Scientist: The target is a bacterial DUF433 domain-containing protein, with this sequence: MEQANETTKPQLVREEYGGEMYEYYPLGEYVVVAPGVCGGRPTFKYTRLEVSVILSMVGRGISIKEILRRYHKSHINEAAITEAVELANRALFETTRTLQPIPA

The starting design is an 85-residue minibinder: SNEDDAGLSPAERKRRRARAILVKIGLAAATYLEFKRRGIMSKSLARLLRDDFKEYLAAARKNGLPPIIIRILEAAIRDTEAAMQ

Structure prediction before any mutation:
């Protein structure tokens, strides 16, 4: 039928994790969107920890070491936090460049 | 929290709040752009992101973020509202 766009089909990843099926759309290696988790907001893979919570702490200047200490039970690591920061910064930069008015 | 702000000047607290808002905007934008690019944006995700962008717009105005950030948020709200339809 009339699928006019040529985009790839959605790639929902399904994995067995802890004896249960875990489904998600990857945004990176650590940051995912898992349907039915946190309303569909990004979380760290295999957790219900919203990435925005961690990024808020980063933005307020809380060190990665302290964040990892506070959230040790979530088993996130420095690479996960770094990936989240990079994703957010890249998207912000790209939207700023594309939406920035061209002033005279 | 309040504990994390101890010893900061009012100007430093304001800058840190602004950075926290900016990274949240970036994450929401990354989510939106990636799902749109892949053709998997749902109406429910678009609504969620629209509501987040509205919250961030209010926060950005309250905290004096630059006009370019306000325009990004307004554009994101328009785009997500369209995707909700």
């Amino acid at each position: 039928m009339e699928q006019a766009n040529e985009t790839t089909k959605p790639q929902l990843v399904r994995e067995e994790y802890g004896g249960e099926m875990y489904e998600y759309y990857p945004l990176g290696e650590y940051v995912v969107v898992a349907p039915g988790v946190c309303g569909g907001r990004p979380t760290f893979k295999y957790t219900r920890l919203e990435v925005s919570v961690i990024l808020s702490m980063v933005g307020r200047g809380i060190s990665i070491k302290e964040i990892l200490r506070r959230y040790h039970k979530s088993h996130i690591n420095e690479a996960a936090i770094t990936e989240a920061v990079e994703l957010a910064n890249r998207a912000l930069f790209e939207t700023t460049r594309t939406l920035q008015p061209i002033p005279a | 929290s309040n504990e994390d702000d101890a010893g900061l000047s009012p100007a430093e607290r304001k800058r840190r709040r602004a950075r926290a808002i900016l990274v949240k905007i970036g994450l929401a934008a990354a989510t939106y752009l990636e799902f749109k690019r892949r053709g998997i944006m749902s109406k429910s995700l678009a609504r969620l992101l629209r509501d987040d962008f509205k919250e961030y717009l209010a926060a950005a105005r309250k905290n004096g973020l630059p006009p370019i950030i306000i325009r990004i948020l307004e554009a994101a709200i328009r785009d997500t509202e369209a995707a909700m339809q």

How does it sit?

Colleague: Every structure and binding outcome here is computed, with nothing measured. The binder's first helix supplies most of the interface. Its Arg16 and Arg19 reach target Arg60 and Gly59, its Val23 and Leu27 lie against target Leu55, and its Phe35 meets target Tyr25. In helix 2, binder Asp52 forms a salt bridge with target Arg41, while helix 3 rests against target Leu99. This design is our first baseline.

Scientist: What happens with R19P and E34Q together?

Colleague: The pair is predicted to be very harmful. In helix 1 of the baseline, Arg19 hydrogen-bonds to the backbone of target Gly59, and Glu34 leans on target Leu27. The variant has no reliable placement. Proline cannot donate that bond and may distort the helix, but this round doesn't separate the changes.

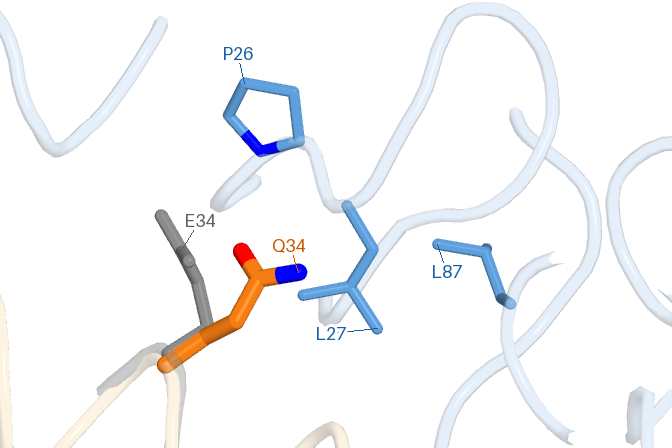
E34Q near target Pro26, Leu27 and Leu87, with the old side chain gray, the new one orange and target residues blue. Here and below, any dashes link polar atoms that lie close in one sampled model; the text follows the consensus of the predictions, so the two can differ.

Scientist: And R37Y, further along helix 1?

Colleague: It is expected to reduce affinity sharply. Binder Arg37 has no consistent partner on the target, yet with tyrosine there the whole pose becomes uncertain. The contacts don't explain this result.

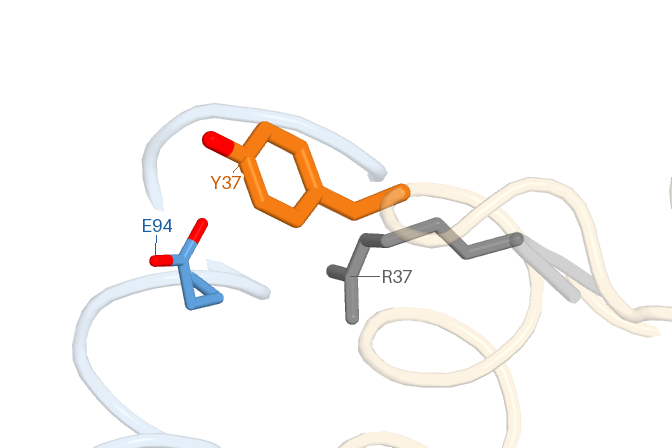
R37Y beside target Glu94.

Scientist: How does R16E fare?

Colleague: By the score, it is far inferior. Binder Arg16, early in helix 1, lies against target Arg60 and hydrogen-bonds to its backbone. With glutamate, no clear arrangement emerges. An acid might seem a good partner for arginine, but the original bond is to the backbone and probably needs a donor, which glutamate's side chain lacks.

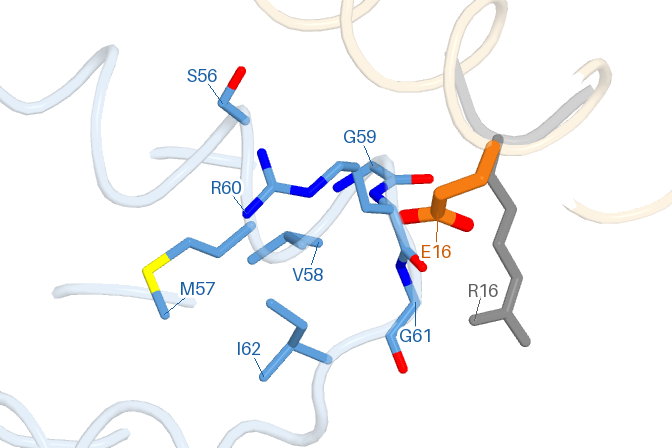
R16E overlaid on the baseline pose, near target Gly59, Arg60 and Gly61.

Scientist: What about L27Q?

Colleague: A large reduction in affinity is expected. Binder Leu27 sits midway along helix 1, nestled among target Pro42, Val51, Ser52 and Leu55. The glutamine variant can't be placed with confidence. Burying an amide in that mostly nonpolar pocket probably costs hydrogen bonds to water without replacing them.

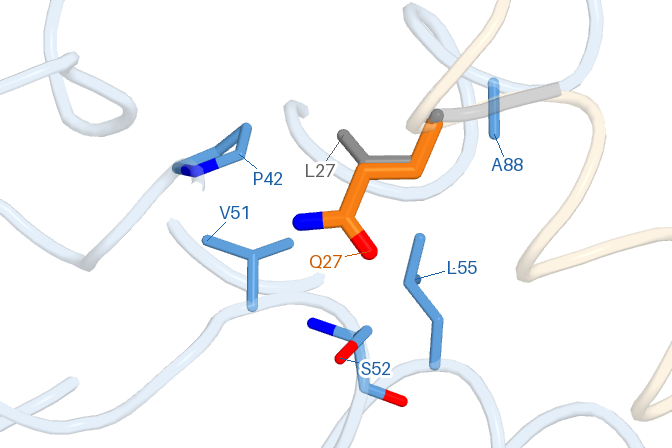
L27Q overlaid on the baseline pose, among target Pro42, Val51, Ser52 and Leu55.

Scientist: What does L48F do in helix 2?

Colleague: That change is predicted to be strongly harmful. Binder Leu48 rests on target Gly39, Gly40 and Arg41, and phenylalanine leaves the docking unresolved. Glycines present mostly backbone, so this loop may offer no hollow for a larger, rigid ring.

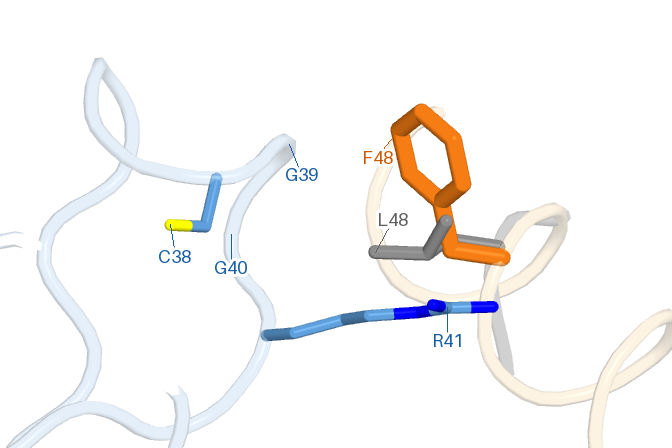
L48F beside target Gly39, Gly40 and Arg41.

Scientist: How does A30L compare with the baseline?

Colleague: It is inferior by the score. Binder Ala30, in helix 1, only grazes target Leu87 and Ala91. Leucine might have filled that gap, but it yields no dependable pose, so the space may be tighter than the light contact suggests.

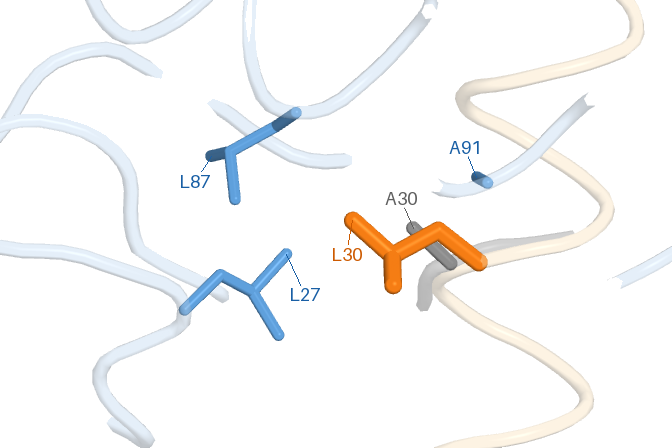
A30L near target Leu27, Leu87 and Ala91.

Scientist: This round combines D4W and I40Y. What comes of it?

Colleague: Together they are expected to reduce affinity greatly. Both lie in binder loops: Asp4 forms salt bridges with target Arg60 and Arg70, and Ile40 touches target Tyr25. The variant's position is uncertain. Losing the negative charge could matter, as could crowding from the new rings, but neither change is isolated.

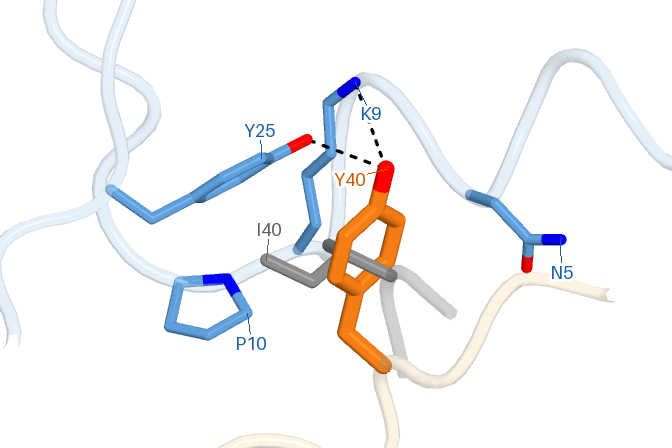
I40Y near target Lys9, Pro10 and Tyr25.

Scientist: And L27W with A29T?

Colleague: That variant is far inferior by the score. In the baseline, binder Leu27 fills the pocket by target Pro42 and Val51, while binder Ala29 skims target Ala91 and Thr95. The new contacts can't be trusted. Tryptophan may overfill the pocket, and threonine suits a helix less well than alanine, so either could contribute.

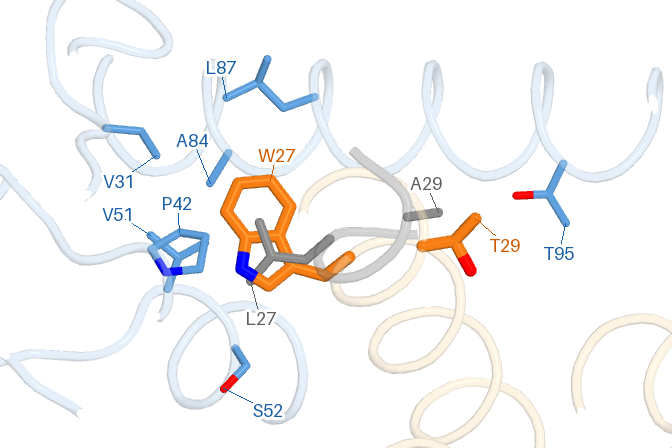
L27W and A29T with target Pro42, Val51, Ser52 and Thr95.

Scientist: What is the outcome for G26Y?

Colleague: It is predicted to be harmful. Binder Gly26, in helix 1, lightly brushes target Leu87, Ala88, Ala91 and Leu92. Tyrosine settles against target Leu92 and Thr95, but the binder shifts. Its Arg16 and Arg19 lose their backbone hydrogen bonds, its Ala20 leaves target Ser56, and its Arg16 ends up near the like charge of target Arg60. The ring seems to act as a wedge, outweighing gains such as binder Val23 reaching target Ser52.

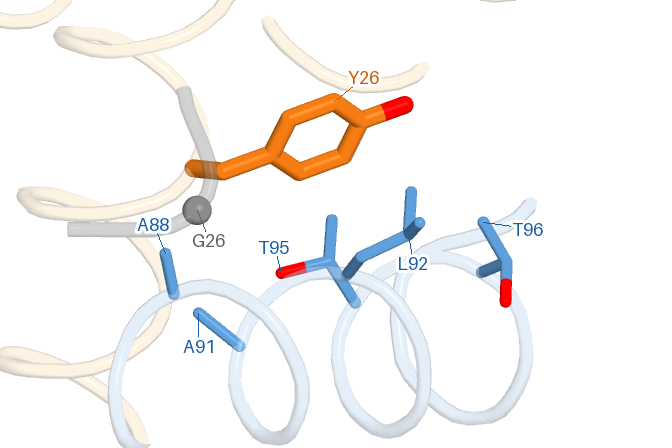
G26Y beside target Ala88, Ala91, Leu92 and Thr95.

Scientist: What about L48K?

Colleague: Expected affinity is much reduced. Where binder Leu48 covered the target loop from Gly39 to Arg41, lysine gives no convincing fit. It would bring positive charge toward target Arg41. Taken with phenylalanine, it suggests that this spot prefers a nonpolar side chain of moderate size.

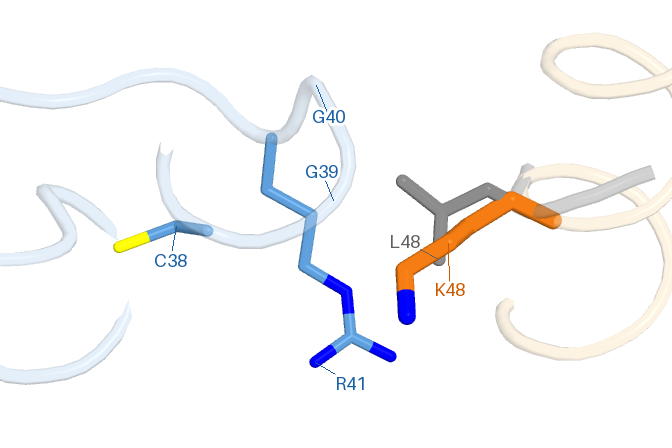
L48K near target Gly39, Gly40 and Arg41.

Scientist: How does R38A turn out?

Colleague: It is predicted to be very helpful, and it becomes the baseline. Binder Arg38, at the end of helix 1, makes only glancing contact with target residues including Thr8, Gln11 and Tyr25. Alanine sits snugly against target Lys9 and Pro10. Removing a long, positive side chain plausibly lets that lysine-bearing stretch come closer.

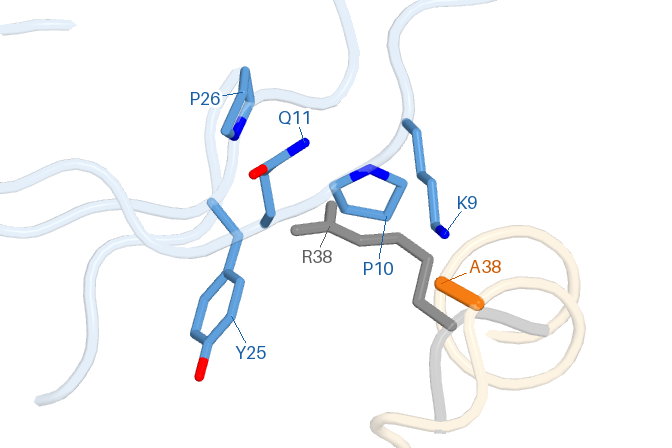
R38A with target Lys9, Pro10, Gln11 and Tyr25.

Scientist: With Ala38 carried forward, what do F35S and A75V do?

Colleague: By the score, the result is far inferior. Binder Phe35 lies against target Tyr25 and Val33, whereas serine holds no lasting contact. In helix 3, valine touches target Leu99 just as binder Ala75 did. That points to the lost aromatic surface as the likelier cause, although the changes aren't tested separately.

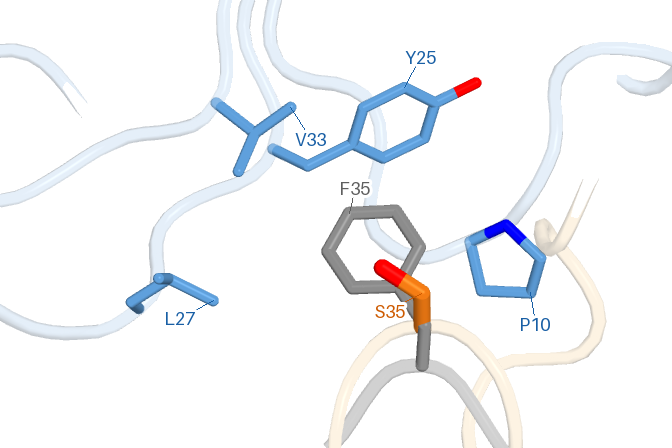
F35S near target Pro10, Tyr25, Leu27 and Val33.

Scientist: And R19E?

Colleague: This change is predicted to be severely harmful. Binder Arg19 touches target Gly59 and hydrogen-bonds to its backbone, and with glutamate the binder's placement becomes doubtful. Neither glutamate nor the earlier proline offers arginine's reach or its donor groups, which may be their common problem.

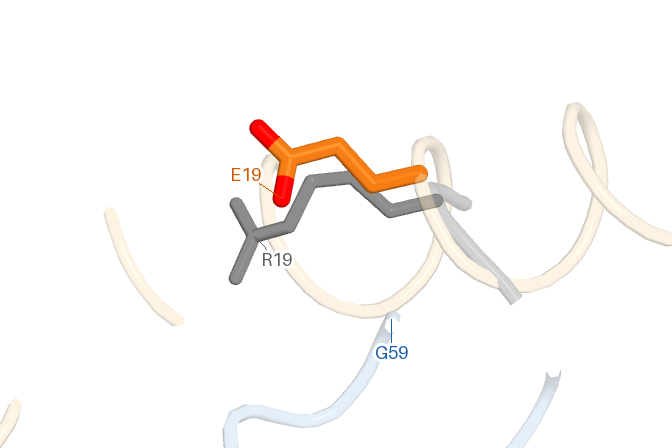
R19E beside target Gly59.

Scientist: What follows from I40R plus L48R?

Colleague: They are expected to reduce affinity substantially. In this baseline, binder Ile40 sits on target Pro10 and Tyr25, and binder Leu48 on target Gly40 and Arg41. No trustworthy pose remains. Both changes put charge where nonpolar side chains made contact, and repulsion from target Arg41 is plausible, but their shares are unknown.

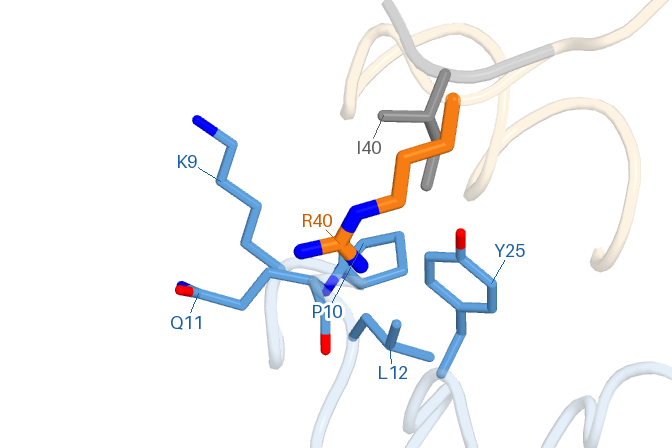
I40R overlaid on the baseline pose, near target Lys9, Pro10 and Tyr25.

Scientist: How about A29L with A75R?

Colleague: This pair is expected to enhance affinity greatly, and both join R38A in the baseline. Binder Ala29 scarcely reached the target, but leucine presses against target Leu92 and Thr95, and binder Ala30 now rests on target Leu87. Meanwhile, binder position 75 trades firm contact with target Leu99 for a light touch on Thr98 and Leu99. Better nonpolar packing by the leucine is the likelier explanation, though no variant isolates it.

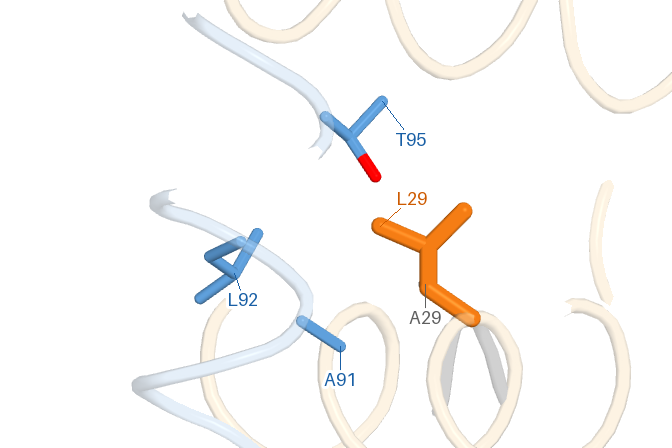
A29L beside target Ala91, Leu92 and Thr95.

Scientist: What does A20Q do on that baseline?

Colleague: It is inferior by the score, so alanine stays. Binder Ala20, in helix 1, fits against target Ser56 and Gly59, while glutamine contacts Gly59 and Arg60. Binder Arg19 regains a hydrogen bond to the backbone of target Gly59, and binder Arg75 gains one to target Thr98, but binder Lys24 leaves target Ser52. The close fit of a small residue may matter more than the added bonds.

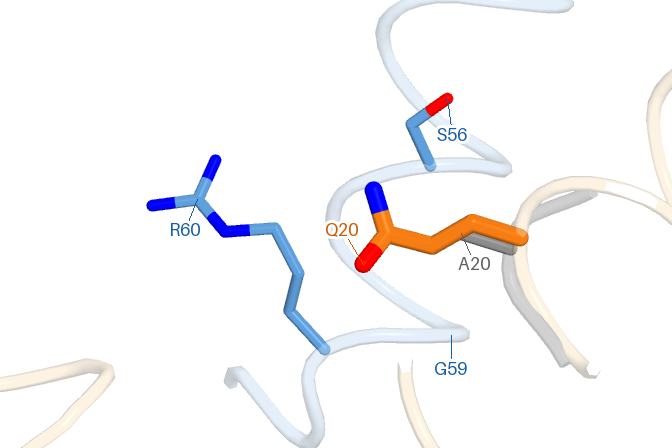
A20Q near target Ser56, Gly59 and Arg60.

Scientist: Which design is best overall?

Colleague: The one carrying A29L, R38A and A75R. It is far superior to the start by the score, and its interface is predicted with confidence. Its sequence is: SNEDDAGLSPAERKRRRARAILVKIGLALATYLEFKRAGIMSKSLARLLRDDFKEYLAAARKNGLPPIIIRILERAIRDTEAAMQ

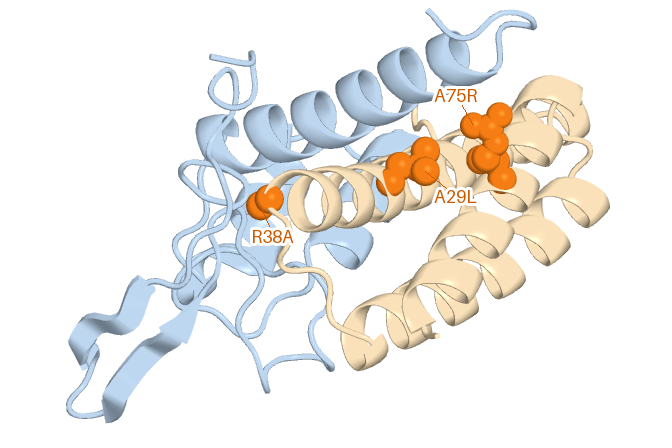
The final complex, with the target pale blue, the binder pale orange and the side chains that differ from the start as orange spheres.

Scientist: So what does this target want from a binder?

Colleague: The predictions favor a first helix with closely fitted nonpolar side chains: Leu27 in the pocket by target Pro42 and Leu55, and probably Leu29 against target Leu92 and Phe35 against target Tyr25. They favor arginine at binder positions 16 and 19, facing the target backbone at Arg60 and Gly59. Small residues do better at binder positions 20, 26, 30 and 38, where the target appears to need a close approach.

Beyond that helix, they favor binder Leu48 on the target's glycine loop. Binder Ile40 on target Pro10 and Tyr25, and the salt bridge from binder Asp52 to target Arg41, also feature in the best design, though neither is tested alone. The predictions argue against acids at binder positions 16 and 19, a polar residue at 27, a ring or positive charge at 48, and extra bulk at the small positions. They also disfavor tyrosine in place of binder Arg37, so a residue without a steady contact isn't necessarily free to change.